Scientist: The target is a bacterial heme-binding protein: MKRVLNVGTALFLATTVLAGTQAGAQLADKKVLTLAAAKKMAAAAEAEATKNNWRVVIAIVDDGGHLLYLQRTDETQIGSIDIAIGKATTSVALKRPSKAVEDIIAGGRNAFLGVKGMTPLQGGLPIMVDNKLVGAIGVSGVTSQQDEQIAKVGLEALVK

The starting nanobody, numbered sequentially rather than by an antibody scheme, is: QVQLQESGGGLVQAGGSLRLSCAASAALPRIFVMGWYRQAPGKERAAAAAAFINGETIAADSVKGRFTISRDNAKNTVYLQMNSLKPEDTAVYYCAAQLSSRSMDAYWGQGTQVTVSS

Predicted complex (target, then binder):
């Protein structure tokens, strides 16, 4: 038992030292959100919107804020296109719901209007898998609260 | 460049109302967000209210329920209806605009003075 523990301890120490010397590695692995996953979330979000007779734009972006999926229900106002995308990109950029930025501006901070990629309106949610950001979903077309309700149902279709 | 022209400022007694207007140059078909900032004497410029291209709005907690922002997308014009005015609403009010969600450029008007006397 002590001989096995001593050998195991030496292996752990050697592995720890090697892992420590590689802590500064210049490249890391990451999971990437797929179109199939985006379609699954969008279908669930669309179902929630349809159930409530809500017409919306659903946007899903990857972890770099690049558009992966966009859907506009017929007759949804075209102004909701850029807003849905903006809510998603805001959530990715900050790793937080876009409501968090809206709350900051409502509290009197003025630094967030005019910031590239910022849409400080509720309705965007980050997509987190194993505590890692893989993208975001953004919704626009109804009230901000209803937009976020739709986004949450879409998000929960992939992540719970 | 975007040119913003404010109007409607002035002197008003406490409890009164004013309506501010801001028009962007007619050559621009769409502006992502337009809104109002204000700067009271000796204070930093702070957001008052903004209206987005889809009709969604935000307002500072200090003006909610008293100020109403509205927007005419066809005219690239934003309006601020200010009711129940208080002396602490005294400030220079600036119109601001952001042309797209992907731009860092914020455009500012020259400002219009609002003075609320007791």
């Amino acid at each position: 038992m002590k001989r096995v523990l001593n050998v195991g301890t030496a292996l752990f120490l050697a592995t720890t030292v090697l892992a420590g010397t590689q802590a500064g590695a210049q490249l890391a692995d990451k999971k990437v959100l797929t179109l199939a996953a985006a379609k699954k979330m969008a279908a669930a979000a669309e179902a929630e919107a349809t159930k409530n007779n809500w017409r919306v734009v659903i946007a899903i972006v990857d972890d770099g804020g690049h558009l992966l999926y966009l859907q506009r229900t017929d007759e949804t106002q075209i102004g909701s296109i850029d807003i849905a995308i903006g809510k998603a990109t805001t959530s990715v950029a900050l790793k937080r719901p876009s409501k968090a930025v809206e709350d900051i501006i409502a509290g009197g901070r003025n630094a967030f209007l005019g910031v590239k990629g910022m849409t400080p309106l509720q309705g965007g949610l980050p997509i987190m898998v194993d505590n890692k950001l893989v993208g975001a979903i953004g919704v626009s077309g109804v009230t901000s609260q209803q937009d976020e309700q739709i986004a949450k149902v879409g998000l929960e279709a992939l992540v719970k | 460049q975007v040119q913003l022209q404010e109007s409607g400022g002035g002197l008003v007694q406490a409890g009164g109302s004013l309506r501010l207007s801001c028009a962007a140059s007619a050559a621009l078909p769409r502006i992502f967000v337009m809104g109002w900032y204000r700067q009271a004497p000796g204070k930093e410029r702070a957001a008052a209210a903004a209206a987005f291209i889809n009709g969604e709005t935000i307002a500072a907690d200090s003006v909610k329920g008293r100020f109403t922002i509205s927007r005419d997308n066809a005219k690239n014009t934003v309006y601020l209806q200010m009711n129940s005015l208080k002396p602490e609403d005294t400030a220079v009010y600036y119109c601001a605009a952001q042309l797209s969600s992907r731009s860092m450029d914020a455009y500012w008007g020259q400002g219009t003075q609002v003075t609320v006397s007791s």

Colleague: All structures and binding outcomes here are computed predictions, not laboratory measurements.

Scientist: How does N54V+M104K fare?

Colleague: It is a much poorer predicted binder than the start. In CDR2, Asn54 hydrogen-bonds to target Gln77 and Ser140. Valine fills that spot but makes neither bond, and binder Phe52 and Ile53 lose contact with target Ile83. In CDR3, Lys104 puts a positive charge beside target Lys116. Either replacement could be responsible.

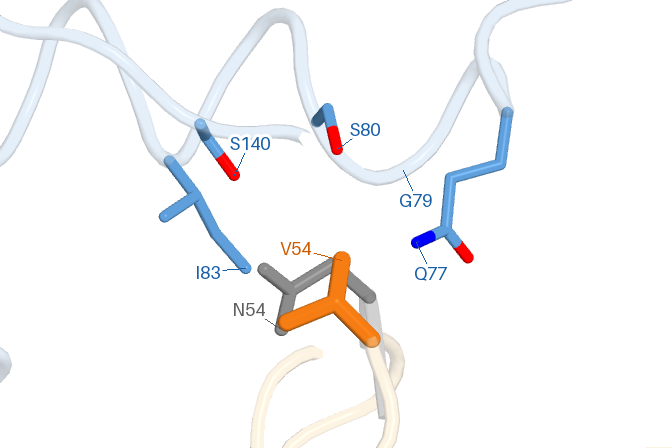
N54V near target Gln77, Ser80 and Ser140, with the old side chain gray, the new one orange and the target's residues blue. In every panel, a dashed line is a polar contact in that particular model; the discussion ignores those that don't recur across predictions.

Scientist: What about I58F+A59F?

Colleague: The calculation favors this pair, and it becomes the baseline. The Phe58 ring in CDR2 keeps isoleucine's contacts with target Glu102 and Ile105 and extends to target Ala106, which Phe59 only grazes. Binder Asn54 and Glu56 also gain hydrogen bonds, to target Ser80 and Ser140 respectively. Broader coverage of the helix may help, though neither replacement is assessed alone.

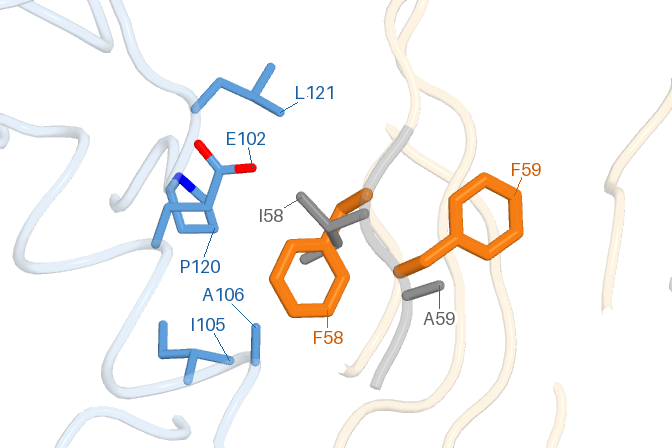
I58F+A59F beside target Glu102, Ile105 and Ala106.

Scientist: And S101N on top of that?

Colleague: This candidate is a better predicted binder and is carried forward. Ser101 in CDR3 only brushes target Asp82 and Gly117. Asparagine hydrogen-bonds to the backbone of Asp82, while its own backbone bonds to Gly117. The longer side chain probably helps anchor the loop.

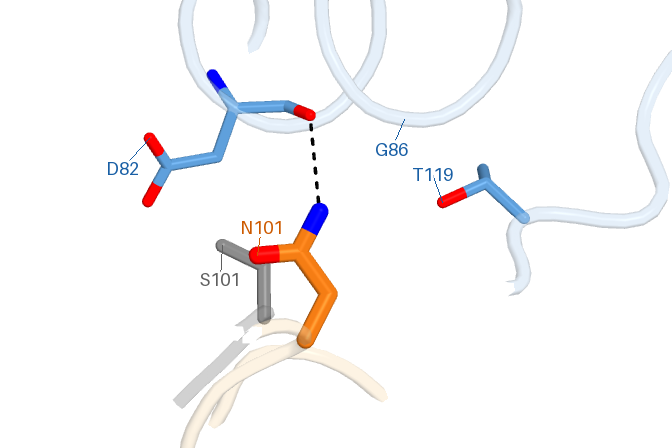
S101N with target Asp82, Gly86 and Thr119.

Scientist: What does V33M+I53L do?

Colleague: It is disfavored by the calculation. Val33 in CDR1 lightly meets target Phe112 and Leu113, whereas methionine finds no lasting partner. Leu53 rests against target Gly79 as isoleucine does. Binder Ala47 and Phe58 lose contact with target Phe112, which may outweigh a new contact between binder Trp108 and target Leu113.

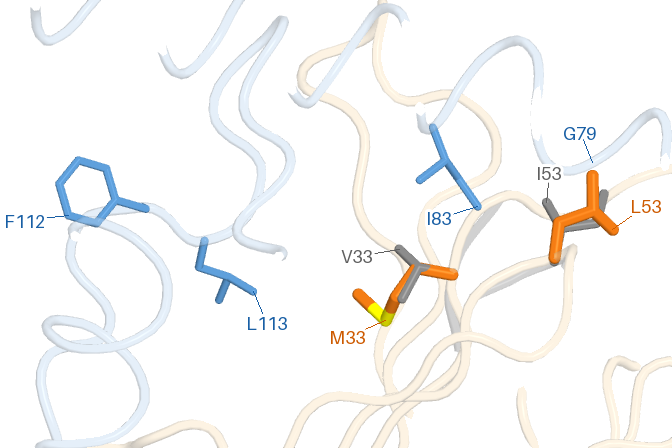
V33M+I53L with target Gly79, Ile83, Phe112 and Leu113.

Scientist: How about F32L+F58V?

Colleague: The result is a far poorer predicted binder. Phe32 in CDR1 spans target Asp82, Ile83 and Thr119, but leucine reaches only Ile83. Val58 gives up target Ala106 and Phe112, and the hydrogen bonds gained with I58F+A59F disappear. Both side chains stay hydrophobic, so reach and shape seem to matter too.

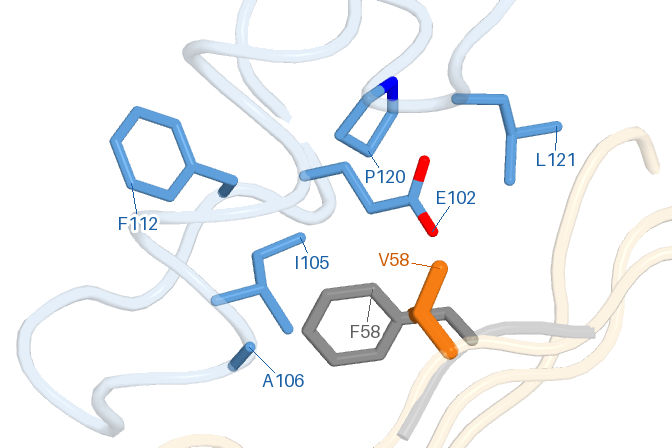
F58V with target Glu102, Ile105, Ala106 and Phe112.

Scientist: Where does F52L+A97T+Q98M+M104D land?

Colleague: The calculation strongly disfavors it. Leu52 keeps the phenylalanine's contacts with target Ile83 and Leu121 but misses Phe112. In CDR3, Thr97 loses a faint contact and Met98 settles against target Gly114. Asp104 hardly reaches target Lys116, despite their opposite charges. The blame cannot be divided among the four.

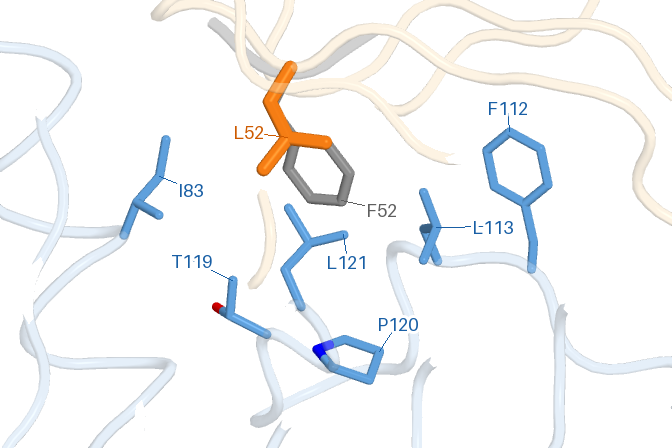
F52L with target Ile83, Phe112 and Leu121.

Scientist: Then A50R+F52D+F59N+N101D?

Colleague: It is a much poorer predicted binder, with no reliable placement on the target, so the new contacts are unknown. Plausibly, Asp52 is ill-suited to the hydrophobic patch at target Ile83 and Leu121, and Asp101 is repelled by target Asp82.

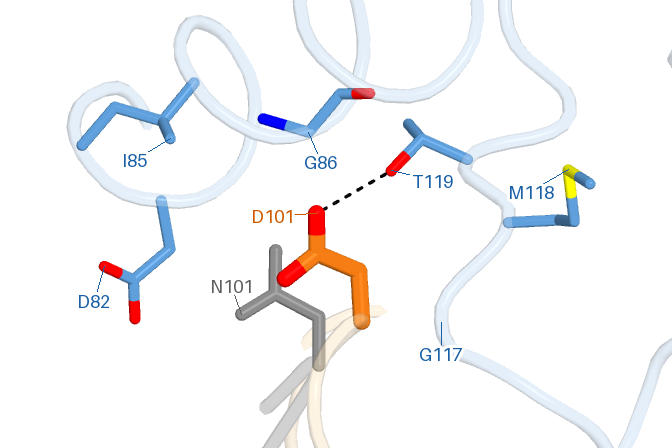
N101D with target Asp82, Ile85 and Gly117.

Scientist: What happens with F52W+Q98F?

Colleague: This pair is disfavored by the calculation. Trp52 keeps target Ile83 and Leu121 and adds Leu113, Thr119 and Pro120, while Phe98 lies against target Gly114. However, binder residues 37, 47, 52 and 58 all lose their contacts with target Phe112. The added bulk may rearrange that loop without improving the fit.

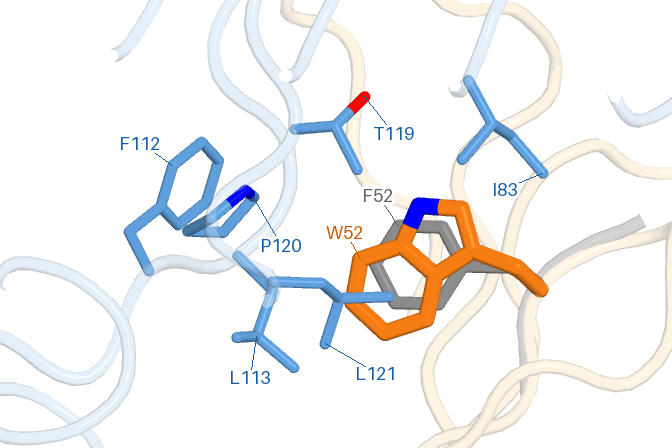
F52W with target Ile83, Phe112, Leu113, Pro120 and Leu121.

Scientist: And F32L+F52V+N54W+F58A?

Colleague: The calculation disfavors it heavily and cannot settle on a bound arrangement. Three aromatic rings that cover the target shrink at once, and a bulky tryptophan displaces the hydrogen-bonding Asn54. Any of these could undermine the interface.

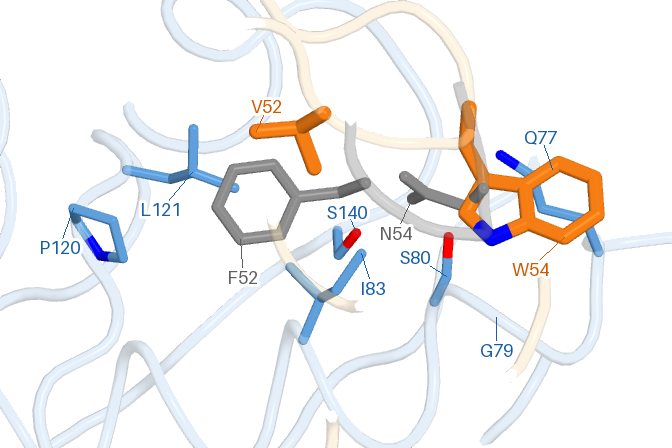
F52V+N54W with target Gln77, Ser80, Ile83, Leu121 and Ser140.

Scientist: How does F52H+S103T compare?

Colleague: It is a far poorer predicted binder. His52 holds on to target Leu121 but loses Ile83 and Phe112. Thr103 in CDR3, like serine, only skims the target loop around Val115. The likelier cause is the smaller, more polar ring at 52, facing hydrophobic partners.

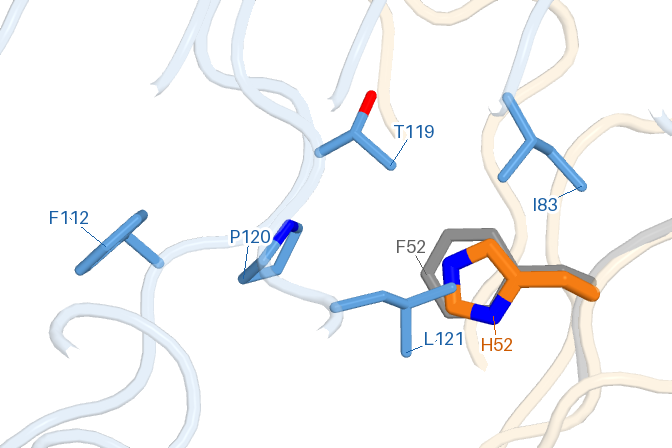
F52H with target Ile83, Phe112 and Leu121.

Scientist: What about L28I+V33M+I53L+N101L?

Colleague: This candidate is favored by the calculation and becomes the baseline. Leu101 trades asparagine's hydrogen bonds for close contact with target Asp82 and Ile85. Residue 28 still has no stable target contact, Met33 brushes target Gly114 and Val115, and Leu53 stays by target Gly79. Binder Arg30 gains target Ile78, and binder Ala106 gains target Val115.

Since V33M+I53L alone is disfavored, N101L is a plausible contributor, though it is not isolated. Several contacts with target Phe112 vanish here too, so losing them need not be costly.

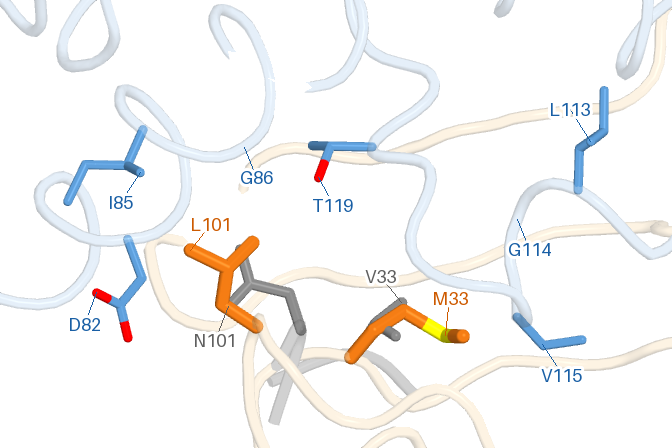
V33M+N101L with target Asp82, Ile85, Gly114 and Val115.

Scientist: How does N54H+A106I do?

Colleague: It is strongly disfavored by the calculation. His54 still hydrogen-bonds to target Gln77 and Ser80, but no longer to Ser140. In the binder's CDR3, Ile106 loses alanine's contact with target Val115. Both sites may prefer the more compact residue.

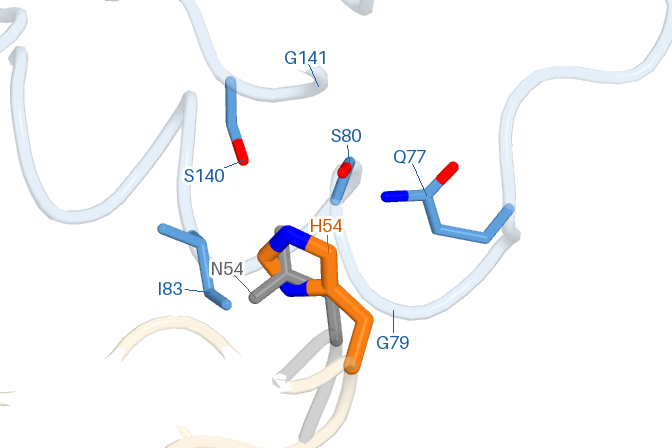
N54H with target Gln77, Ser80 and Ser140.

Scientist: And F58V+Q98K+L101V+M104G?

Colleague: That makes a much poorer predicted binder. Val58 retains only target Glu102, losing Ile105 and Ala106, and Val101 keeps target Asp82 but falls short of Ile85. Lys98 and Gly104 make only glancing contacts, like the residues they replace. Reduced hydrophobic coverage of two target helices is a reasonable explanation.

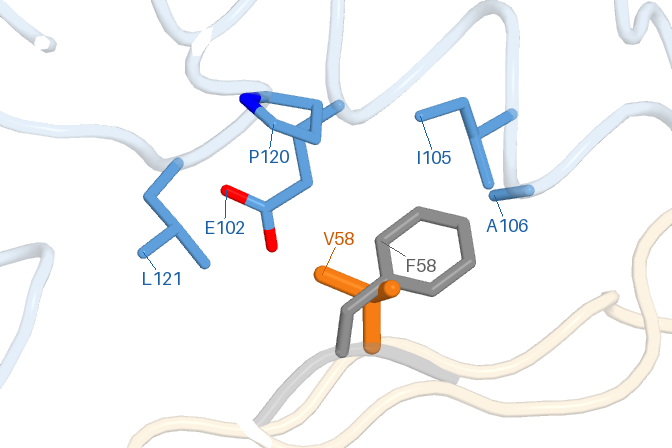
F58V with target Glu102, Ile105 and Ala106.

Scientist: What comes of L53N+Q98V+S103P+A106L?

Colleague: The calculation disfavors it by a wide margin. Asn53 loses leucine's snug contact with target Gly79. Val98 and Pro103 drop their light target contacts, and binder Leu106 leaves target Val115. Binder Leu101 also loses target Asp82, suggesting that CDR3 sits differently, perhaps because proline restricts its backbone.

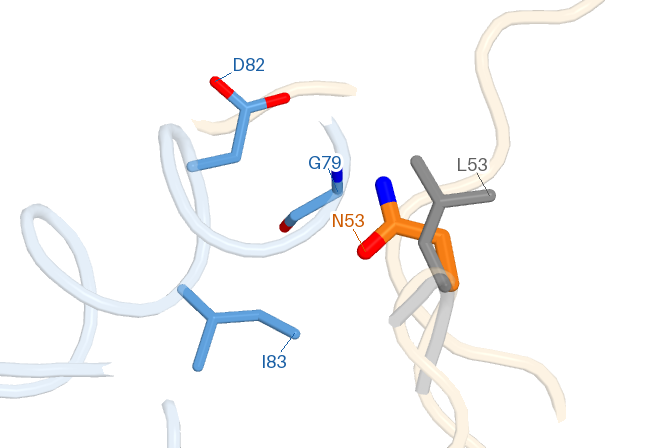
L53N with target Gly79, Asp82 and Ile83.

Scientist: How about N54Q+E56K+S103Q+A106V?

Colleague: It is a far poorer predicted binder, and it sits differently on the target. Glu56 in CDR2 forms a salt bridge with target Lys87 while lying near target Asp147. Lysine reverses this, pairing with Asp147 but facing the like charge of Lys87. Gln54 loses asparagine's hydrogen bonds, and binder Gln103 and Val106 make little or no contact. The new salt bridge apparently cannot offset these losses.

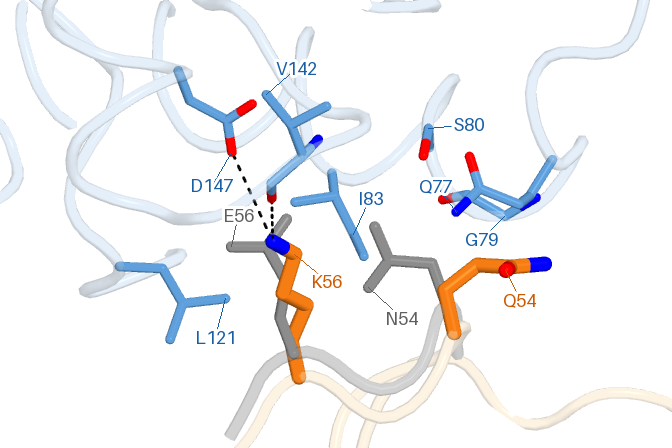
N54Q+E56K with target Gln77, Ser80, Val142 and Asp147.

Scientist: And L53N+F58Y?

Colleague: This pair is heavily disfavored by the calculation. Asn53 again only grazes target Gly79. Tyr58 leaves target Glu102, Ile105 and Ala106 for Phe112 and Pro120, and framework Asp61 loses its backbone hydrogen bond to target Ala106. The added hydroxyl may fit poorly against that helix, but L53N could also be responsible.

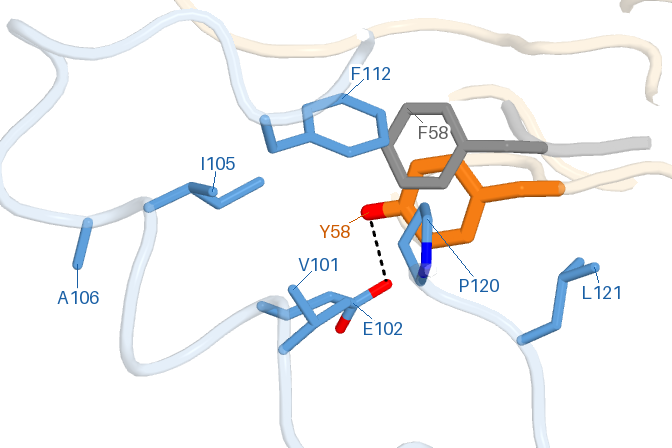
F58Y with target Glu102, Ile105, Ala106, Phe112 and Pro120.

Scientist: Which design is best overall?

Colleague: The baseline carrying L28I+V33M+I53L+I58F+A59F+S101L is a far better predicted binder than the start, with a confidently modelled interface: QVQLQESGGGLVQAGGSLRLSCAASAAIPRIFMMGWYRQAPGKERAAAAAAFLNGETFFADSVKGRFTISRDNAKNTVYLQMNSLKPEDTAVYYCAAQLSLRSMDAYWGQGTQVTVSS

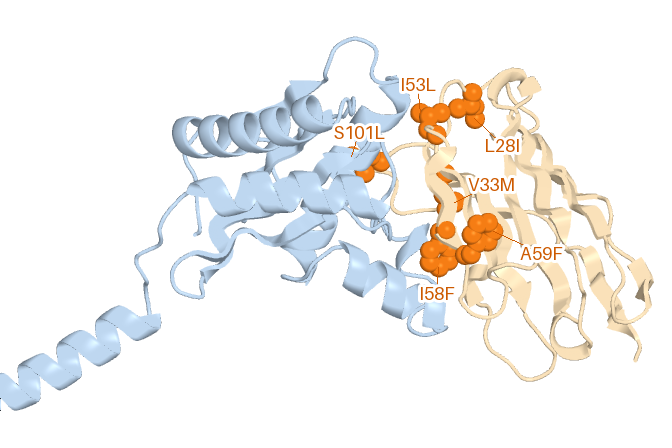
The whole final complex, with the target pale blue, the binder pale orange and side chains that differ from the start as orange spheres.

Scientist: So what does this target want from a binder?

Colleague: The predictions favor hydrophobic coverage around a compact polar anchor, though most of the evidence comes from combined replacements. Phenylalanine suits binder position 32 against target Asp82 and Ile83, position 52 against Ile83, Pro120 and Leu121, and position 58 against Glu102, Ile105 and Ala106. The anchor is binder Asn54, bonding to target Gln77, Ser80 and Ser140, together with binder Glu56 opposite target Lys87.

Binder position 53 does best with an aliphatic residue beside target Gly79, and position 106 with alanine beside target Val115. At binder position 101, asparagine is favored over serine, and the best design has leucine reaching target Ile85.

The calculation disfavors candidates that shrink, enlarge or add polarity to those three rings, replace Asn54, reverse the charge at 56, or add bulk at binder position 106.